Engineer: The site on SarZ, an HTH-type transcriptional regulator from Lactobacillales, mixes small and hydrophobic side chains with many acidic ones. How does a minibinder cover the nonpolar surface without stranding those charges away from water?

The target is: MVREMIRQVVSEQLCFAIYNAQKEFSRMYTAALEPYHLTYTQYLALLVLWENDQRSITEIGEALSLDSGTLTPMIKRMEQNGFVTRARSQTDERKVVVSLTSKAKESKEAILSKVTSCLAVVTEDEENYFDLLNQINQLAKKVGGISNEKSL

The starting binder, of 90 residues, is: SNLTPEKRARIAELQRLVAAYEEVARRIEALPNGDPDDRLYRFARYYMLGVKFAIESGEVARWSEEELRAEVERAQRFLARAREREKALQ

Analyst: Its second helix lays F43, Y46, Y47, L49 and F53 along the target, while its third offers arginines to the target's backbone and E126. All structures and binding changes here are computed, and none is confirmed by measurement. Each trial edits the reference, meaning the best design so far.

Engineer: Predict the direction in which F to Y at position 43, with F to M at position 53, shifts affinity.

Analyst: Downward; predicted affinity drops. In the reference, binder F43 nestles among target T116, A120, E126, Y129 and F130, and binder F53 rests on target A110 and S113. The variant has no reliable pose. Burying a new hydroxyl could be costly, but so could losing the ring at 53.

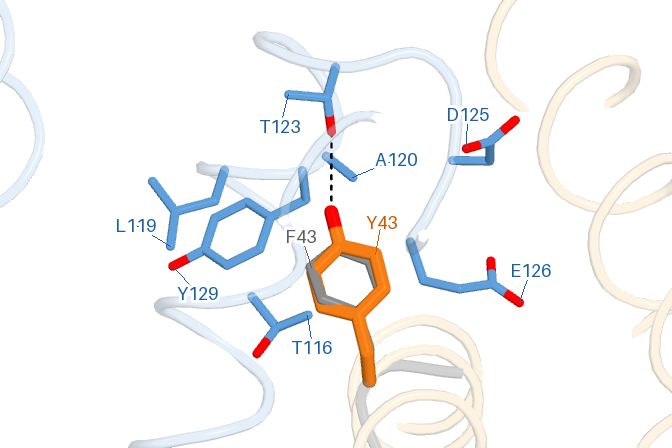
F to Y at position 43, with the old side chain gray, the new one orange and target residues, including A120 and Y129, blue. Throughout, dashed lines are the polar contacts of just the one model drawn; the description keeps to bonds found in a majority of the models.

Engineer: Suppose R to W at position 39, Y to M at position 46 and F to G at position 53 are present. Is this a poorer binder?

Analyst: Yes, a poorer one is predicted. Binder R39 touches target F130, and binder Y46 covers target E109, L112, S113 and T116. The new contacts are uncertain. Two contacting rings disappear, and glycine tends to weaken helices, but no single edit can be blamed.

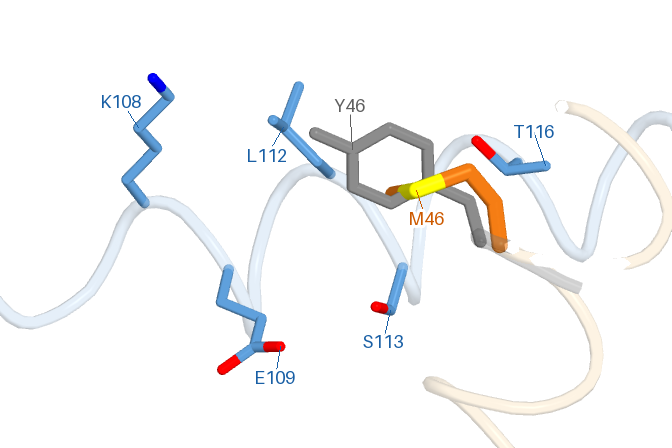
Y to M at position 46, beside target E109, L112, S113 and T116.

Engineer: Say what L to N at position 40 and R to K at position 74 do to the interaction.

Analyst: They loosen the modelled interaction. Binder L40 lies against target E126, E127 and F130, while binder R74 hydrogen-bonds to the backbone of target A120 and T123. With no dependable placement for the variant, I can only infer poorer packing from asparagine, poorer hydrogen bonding from lysine, or both.

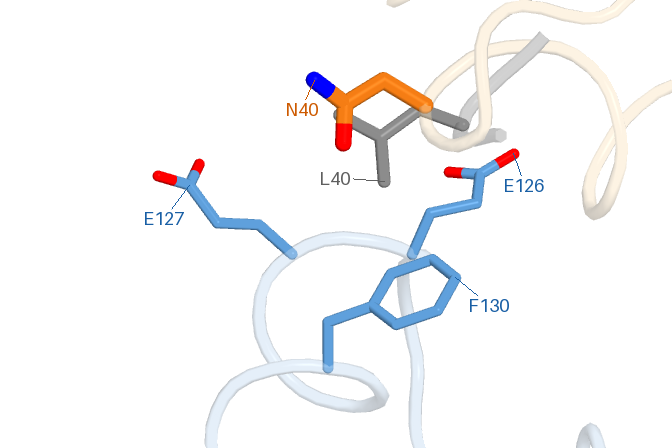
L to N at position 40, near target E126, E127 and F130.

Engineer: Would R to W at position 39, with F to Q at position 43, help or hurt?

Analyst: Hurt, by prediction, so the starting design remains the reference. Both original residues touch target F130, and where their replacements sit is unclear. A polar amide seems a poor substitute for the phenyl ring, though the bulky tryptophan may contribute.

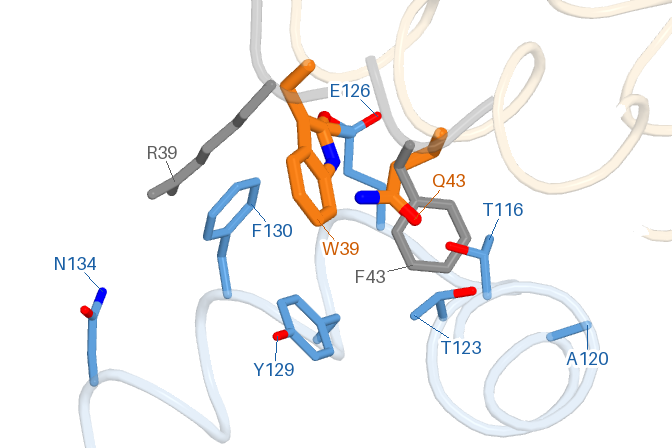
R to W at position 39 and F to Q at position 43, with target A120, Y129 and F130.

Engineer: Which way does A to D at position 61 shift affinity?

Analyst: Upward; predicted affinity rises, and this becomes the reference. Neither residue at this loop position has a steady target contact. Elsewhere, binder E59 gains a salt bridge to target K114, binder R74 settles against target A120 and V121, and binder R81 loses its bridge to target E126. The effect seems indirect, and the contacts don't show how it arises.

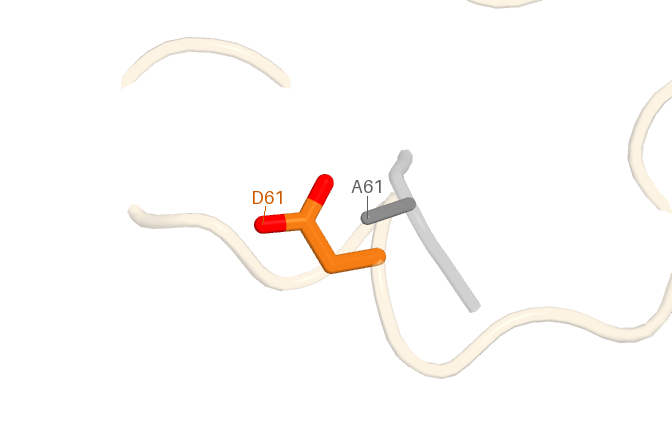
A to D at position 61, with no target residue close enough to draw.

Engineer: Suppose we have Y to E at position 46 and R to K at position 81. Is the binder poorer?

Analyst: Yes, far poorer in the prediction, with no trustworthy pose. Glutamate replaces a ring that lies on target L112 and E109, so it may both lose packing and meet repulsion. Binder R81 bridges to target D125 and E127 in the reference; lysine keeps that charge but perhaps not the geometry.

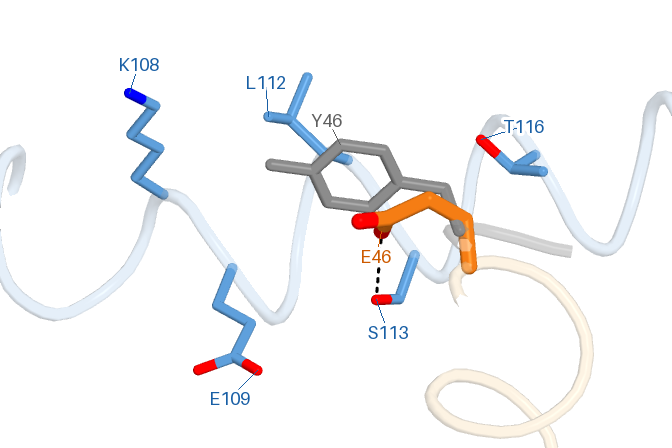
Y to E at position 46, near target E109, L112 and T116.

Engineer: What do Y to Q at position 47 and F to M at position 53 do to the interaction?

Analyst: They are expected to loosen it greatly. Binder Y47 covers target A120, and binder F53 covers target A110 and S113. Broad rings may suit such small residues better than flexible chains do, but the new arrangement is unresolved and the edits can't be separated.

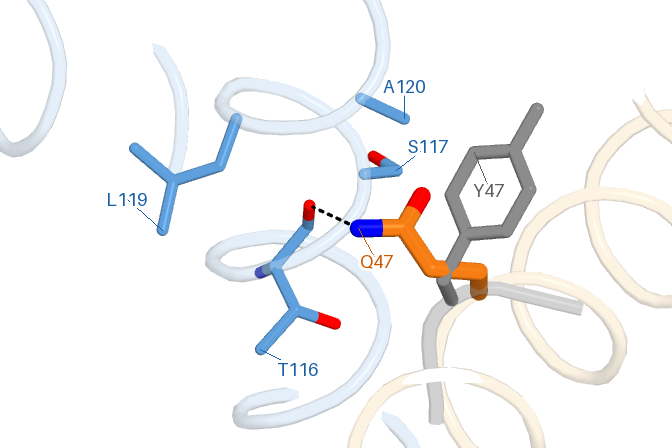
Y to Q at position 47, beside target T116, S117 and A120.

Engineer: Would G to F at position 34, R to P at position 39 and L to R at position 40 help or hurt?

Analyst: Help, as computed, and all three enter the reference. Binder R40 keeps leucine's packing against target E126 and F130 and adds a salt bridge to target E127. Binder P39 still touches target F130, while loop position 34 makes no lasting contact either way. Binder F43 also reaches target L119, and the third helix trades some polar contacts. The new bridge at 40 is a plausible contributor, though it isn't isolated here.

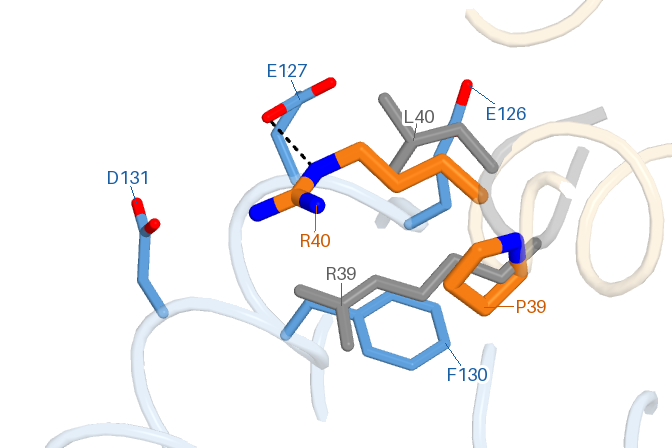
L to R at position 40 and R to P at position 39, with target E126, E127 and F130.

Engineer: Predict how F to Q at position 43, alone, shifts affinity.

Analyst: Sharply downward, by prediction. Binder F43 sits among target T116, L119, A120, E126, Y129 and F130, and the glutamine variant can't be placed with confidence. This time the loss belongs to one edit. I infer that this largely nonpolar hollow suits a hydrophobic ring much better than an amide.

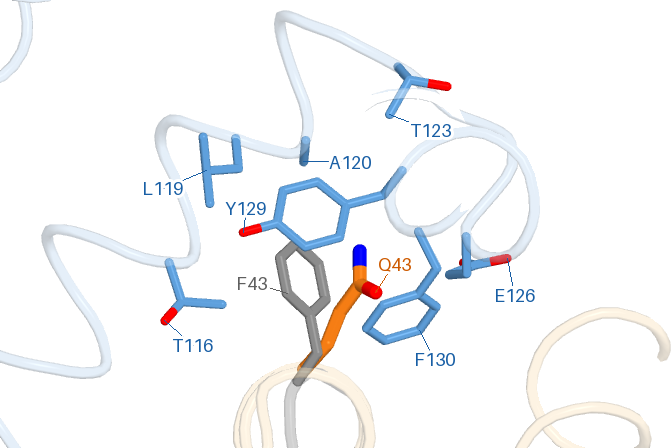
F to Q at position 43, among target L119, A120, Y129 and F130.

Engineer: Suppose R to I at position 40 is present. Does the binder become poorer?

Analyst: Yes, it is predicted to. Isoleucine still lies against target E126 and F130 but cannot form the salt bridge to target E127. That suggests arginine's charge adds something beyond packing, although contacts along the binder's third helix shift too. R40 stays.

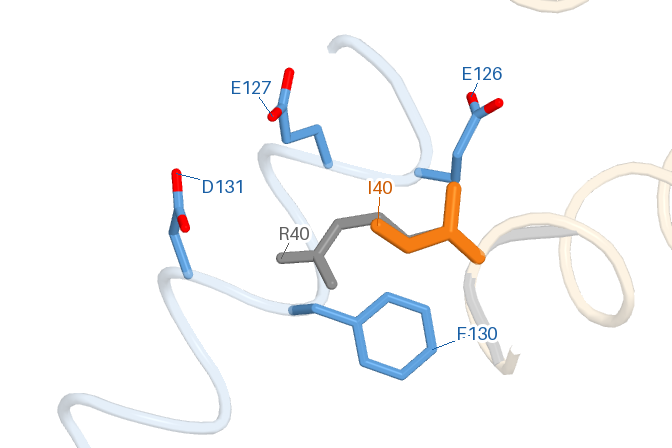
R to I at position 40, beside target E126, E127 and F130.

Engineer: Say what G to S at position 50 and R to N at position 81 do.

Analyst: They tighten the modelled interaction, and both are carried forward. Binder G50 only grazes target S113 and S117, whereas serine rests against S113. Binder N81 exchanges arginine's salt bridges to target E126 and E127 for hydrogen bonds to D125 and E126, and binder R77 regains a hydrogen bond to the backbone of target E124. Filling a small gap, steadying the helix or fitting the acidic stretch more closely could each explain it.

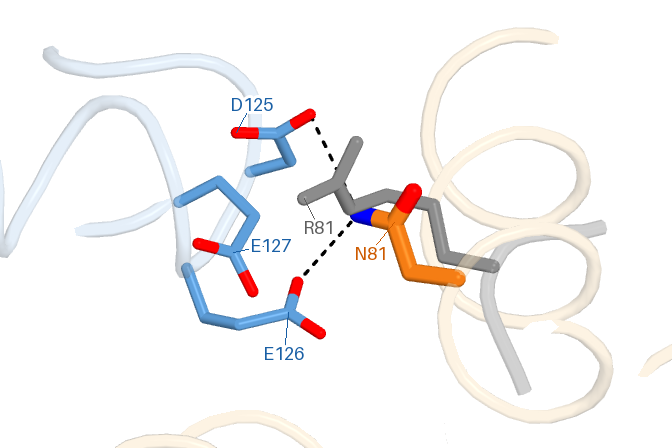
R to N at position 81, near target D125, E126 and E127.

Engineer: Would R to H at position 74 help or hurt?

Analyst: Hurt, according to the prediction. Binder R74 hydrogen-bonds to the backbone of target A120, touches V121 and forms a salt bridge with E124. Histidine keeps only packing against target A120 and E124, and binder F78 loses contact with A120. Histidine is probably too short and too seldom charged for this job.

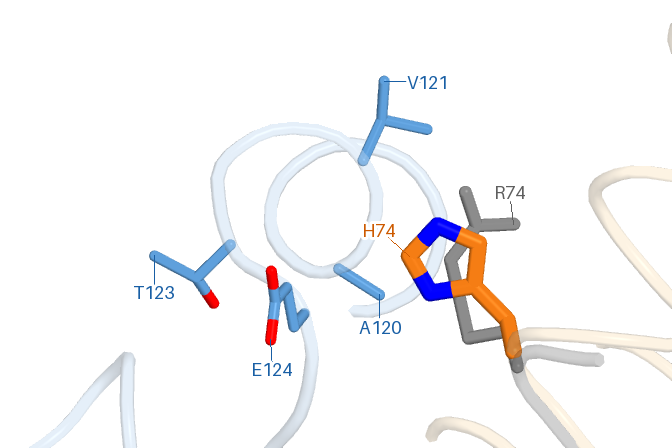
R to H at position 74, with target A120, V121 and E124.

Engineer: In which direction does Y to D at position 47 move affinity?

Analyst: Downward; predicted affinity falls steeply, and no clear binding arrangement emerges. Aspartate removes the ring covering target A120 and would bring a charge toward a methyl group on an already acidic surface. Either could account for the loss.

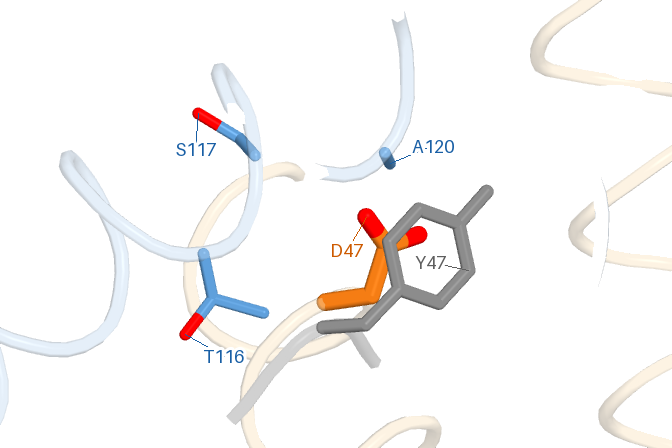
Y to D at position 47, near target T116, S117 and A120.

Engineer: Suppose F to K at position 78 is present. Is that a poorer binder?

Analyst: Yes, a much poorer one is expected. Binder F78 lies against target A120, D125 and E126, while lysine's contacts can't be assigned. A positive charge might look attractive beside those acids, but it apparently cannot replace the ring's packing.

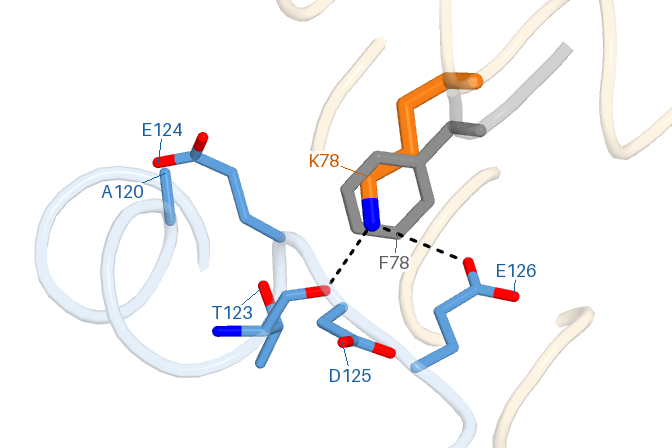
F to K at position 78, beside target A120, D125 and E126.

Engineer: What do F to I at position 43 and L to H at position 49 do to the interaction?

Analyst: They loosen it severely in the prediction, leaving the pose in doubt. Isoleucine is hydrophobic but may not fill the hollow by target Y129 and F130 as phenylalanine does. Histidine may also disturb the fit that binder L49 has against target E109 and S113. Neither edit is kept.

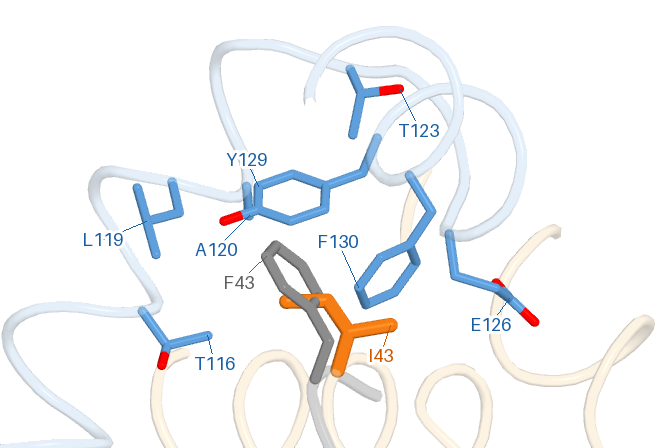
F to I at position 43, among target L119, A120, Y129 and F130.

Engineer: Would R to Y at position 45, with M to F at position 48, help or hurt?

Analyst: Help, as modelled, and both join the reference. Binder R45 has no steady target contact, but tyrosine hydrogen-bonds to target E109. Position 48 has none before or after, so any effect there is presumably indirect. The pair comes out ahead even though binder D37 now lies near the like-charged target E51.

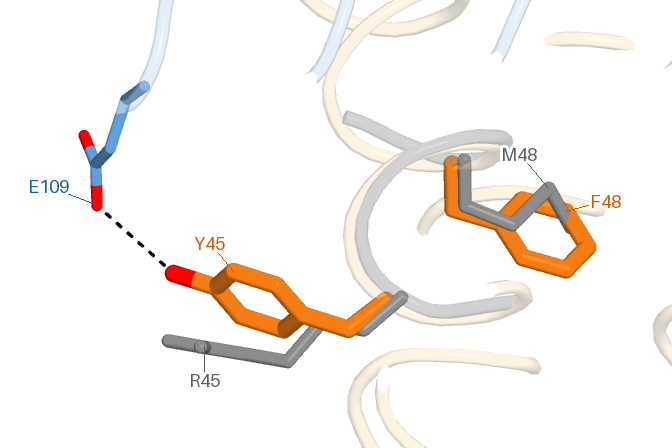
R to Y at position 45 and M to F at position 48, with target E109.

Engineer: Which design is best overall?

Analyst: The one carrying F34, P39, R40, Y45, F48, S50, D61 and N81. It is predicted to bind far better than the start, with a confidently modelled interface.

Its sequence is: SNLTPEKRARIAELQRLVAAYEEVARRIEALPNFDPDDPRYRFAYYYFLSVKFAIESGEVDRWSEEELRAEVERAQRFLANAREREKALQ

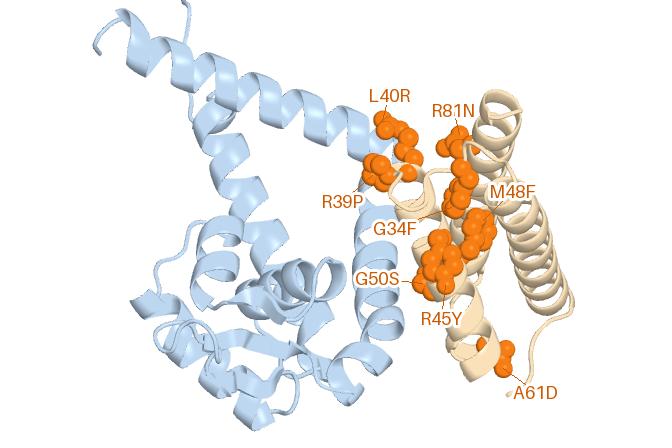
The whole final complex, with the target pale blue, the binder pale orange and side chains that differ from the start as orange spheres.

Engineer: What does this target want from a binder?

Analyst: The predictions favor an aromatic centre, with binder F43 in the hollow by target L119, Y129 and F130, and binder Y47 and F78 around target A120. Single edits support each of these. Binder Y46, L49, S50 and F53 extend the packing around target S113, though their evidence comes only from combined edits.

At the acidic rim, they favor binder R40 and R74, whose long side chains both pack and pair with target E127 and E124, respectively. Neutral hydrogen bonders at binder positions 45 and 81 also appear to fit, although neither is tested alone. They disfavor swapping the central rings for charged or flexible polar side chains, or shortening those arginines. Even on this acidic target, positive charge is favored only where it preserves the packing.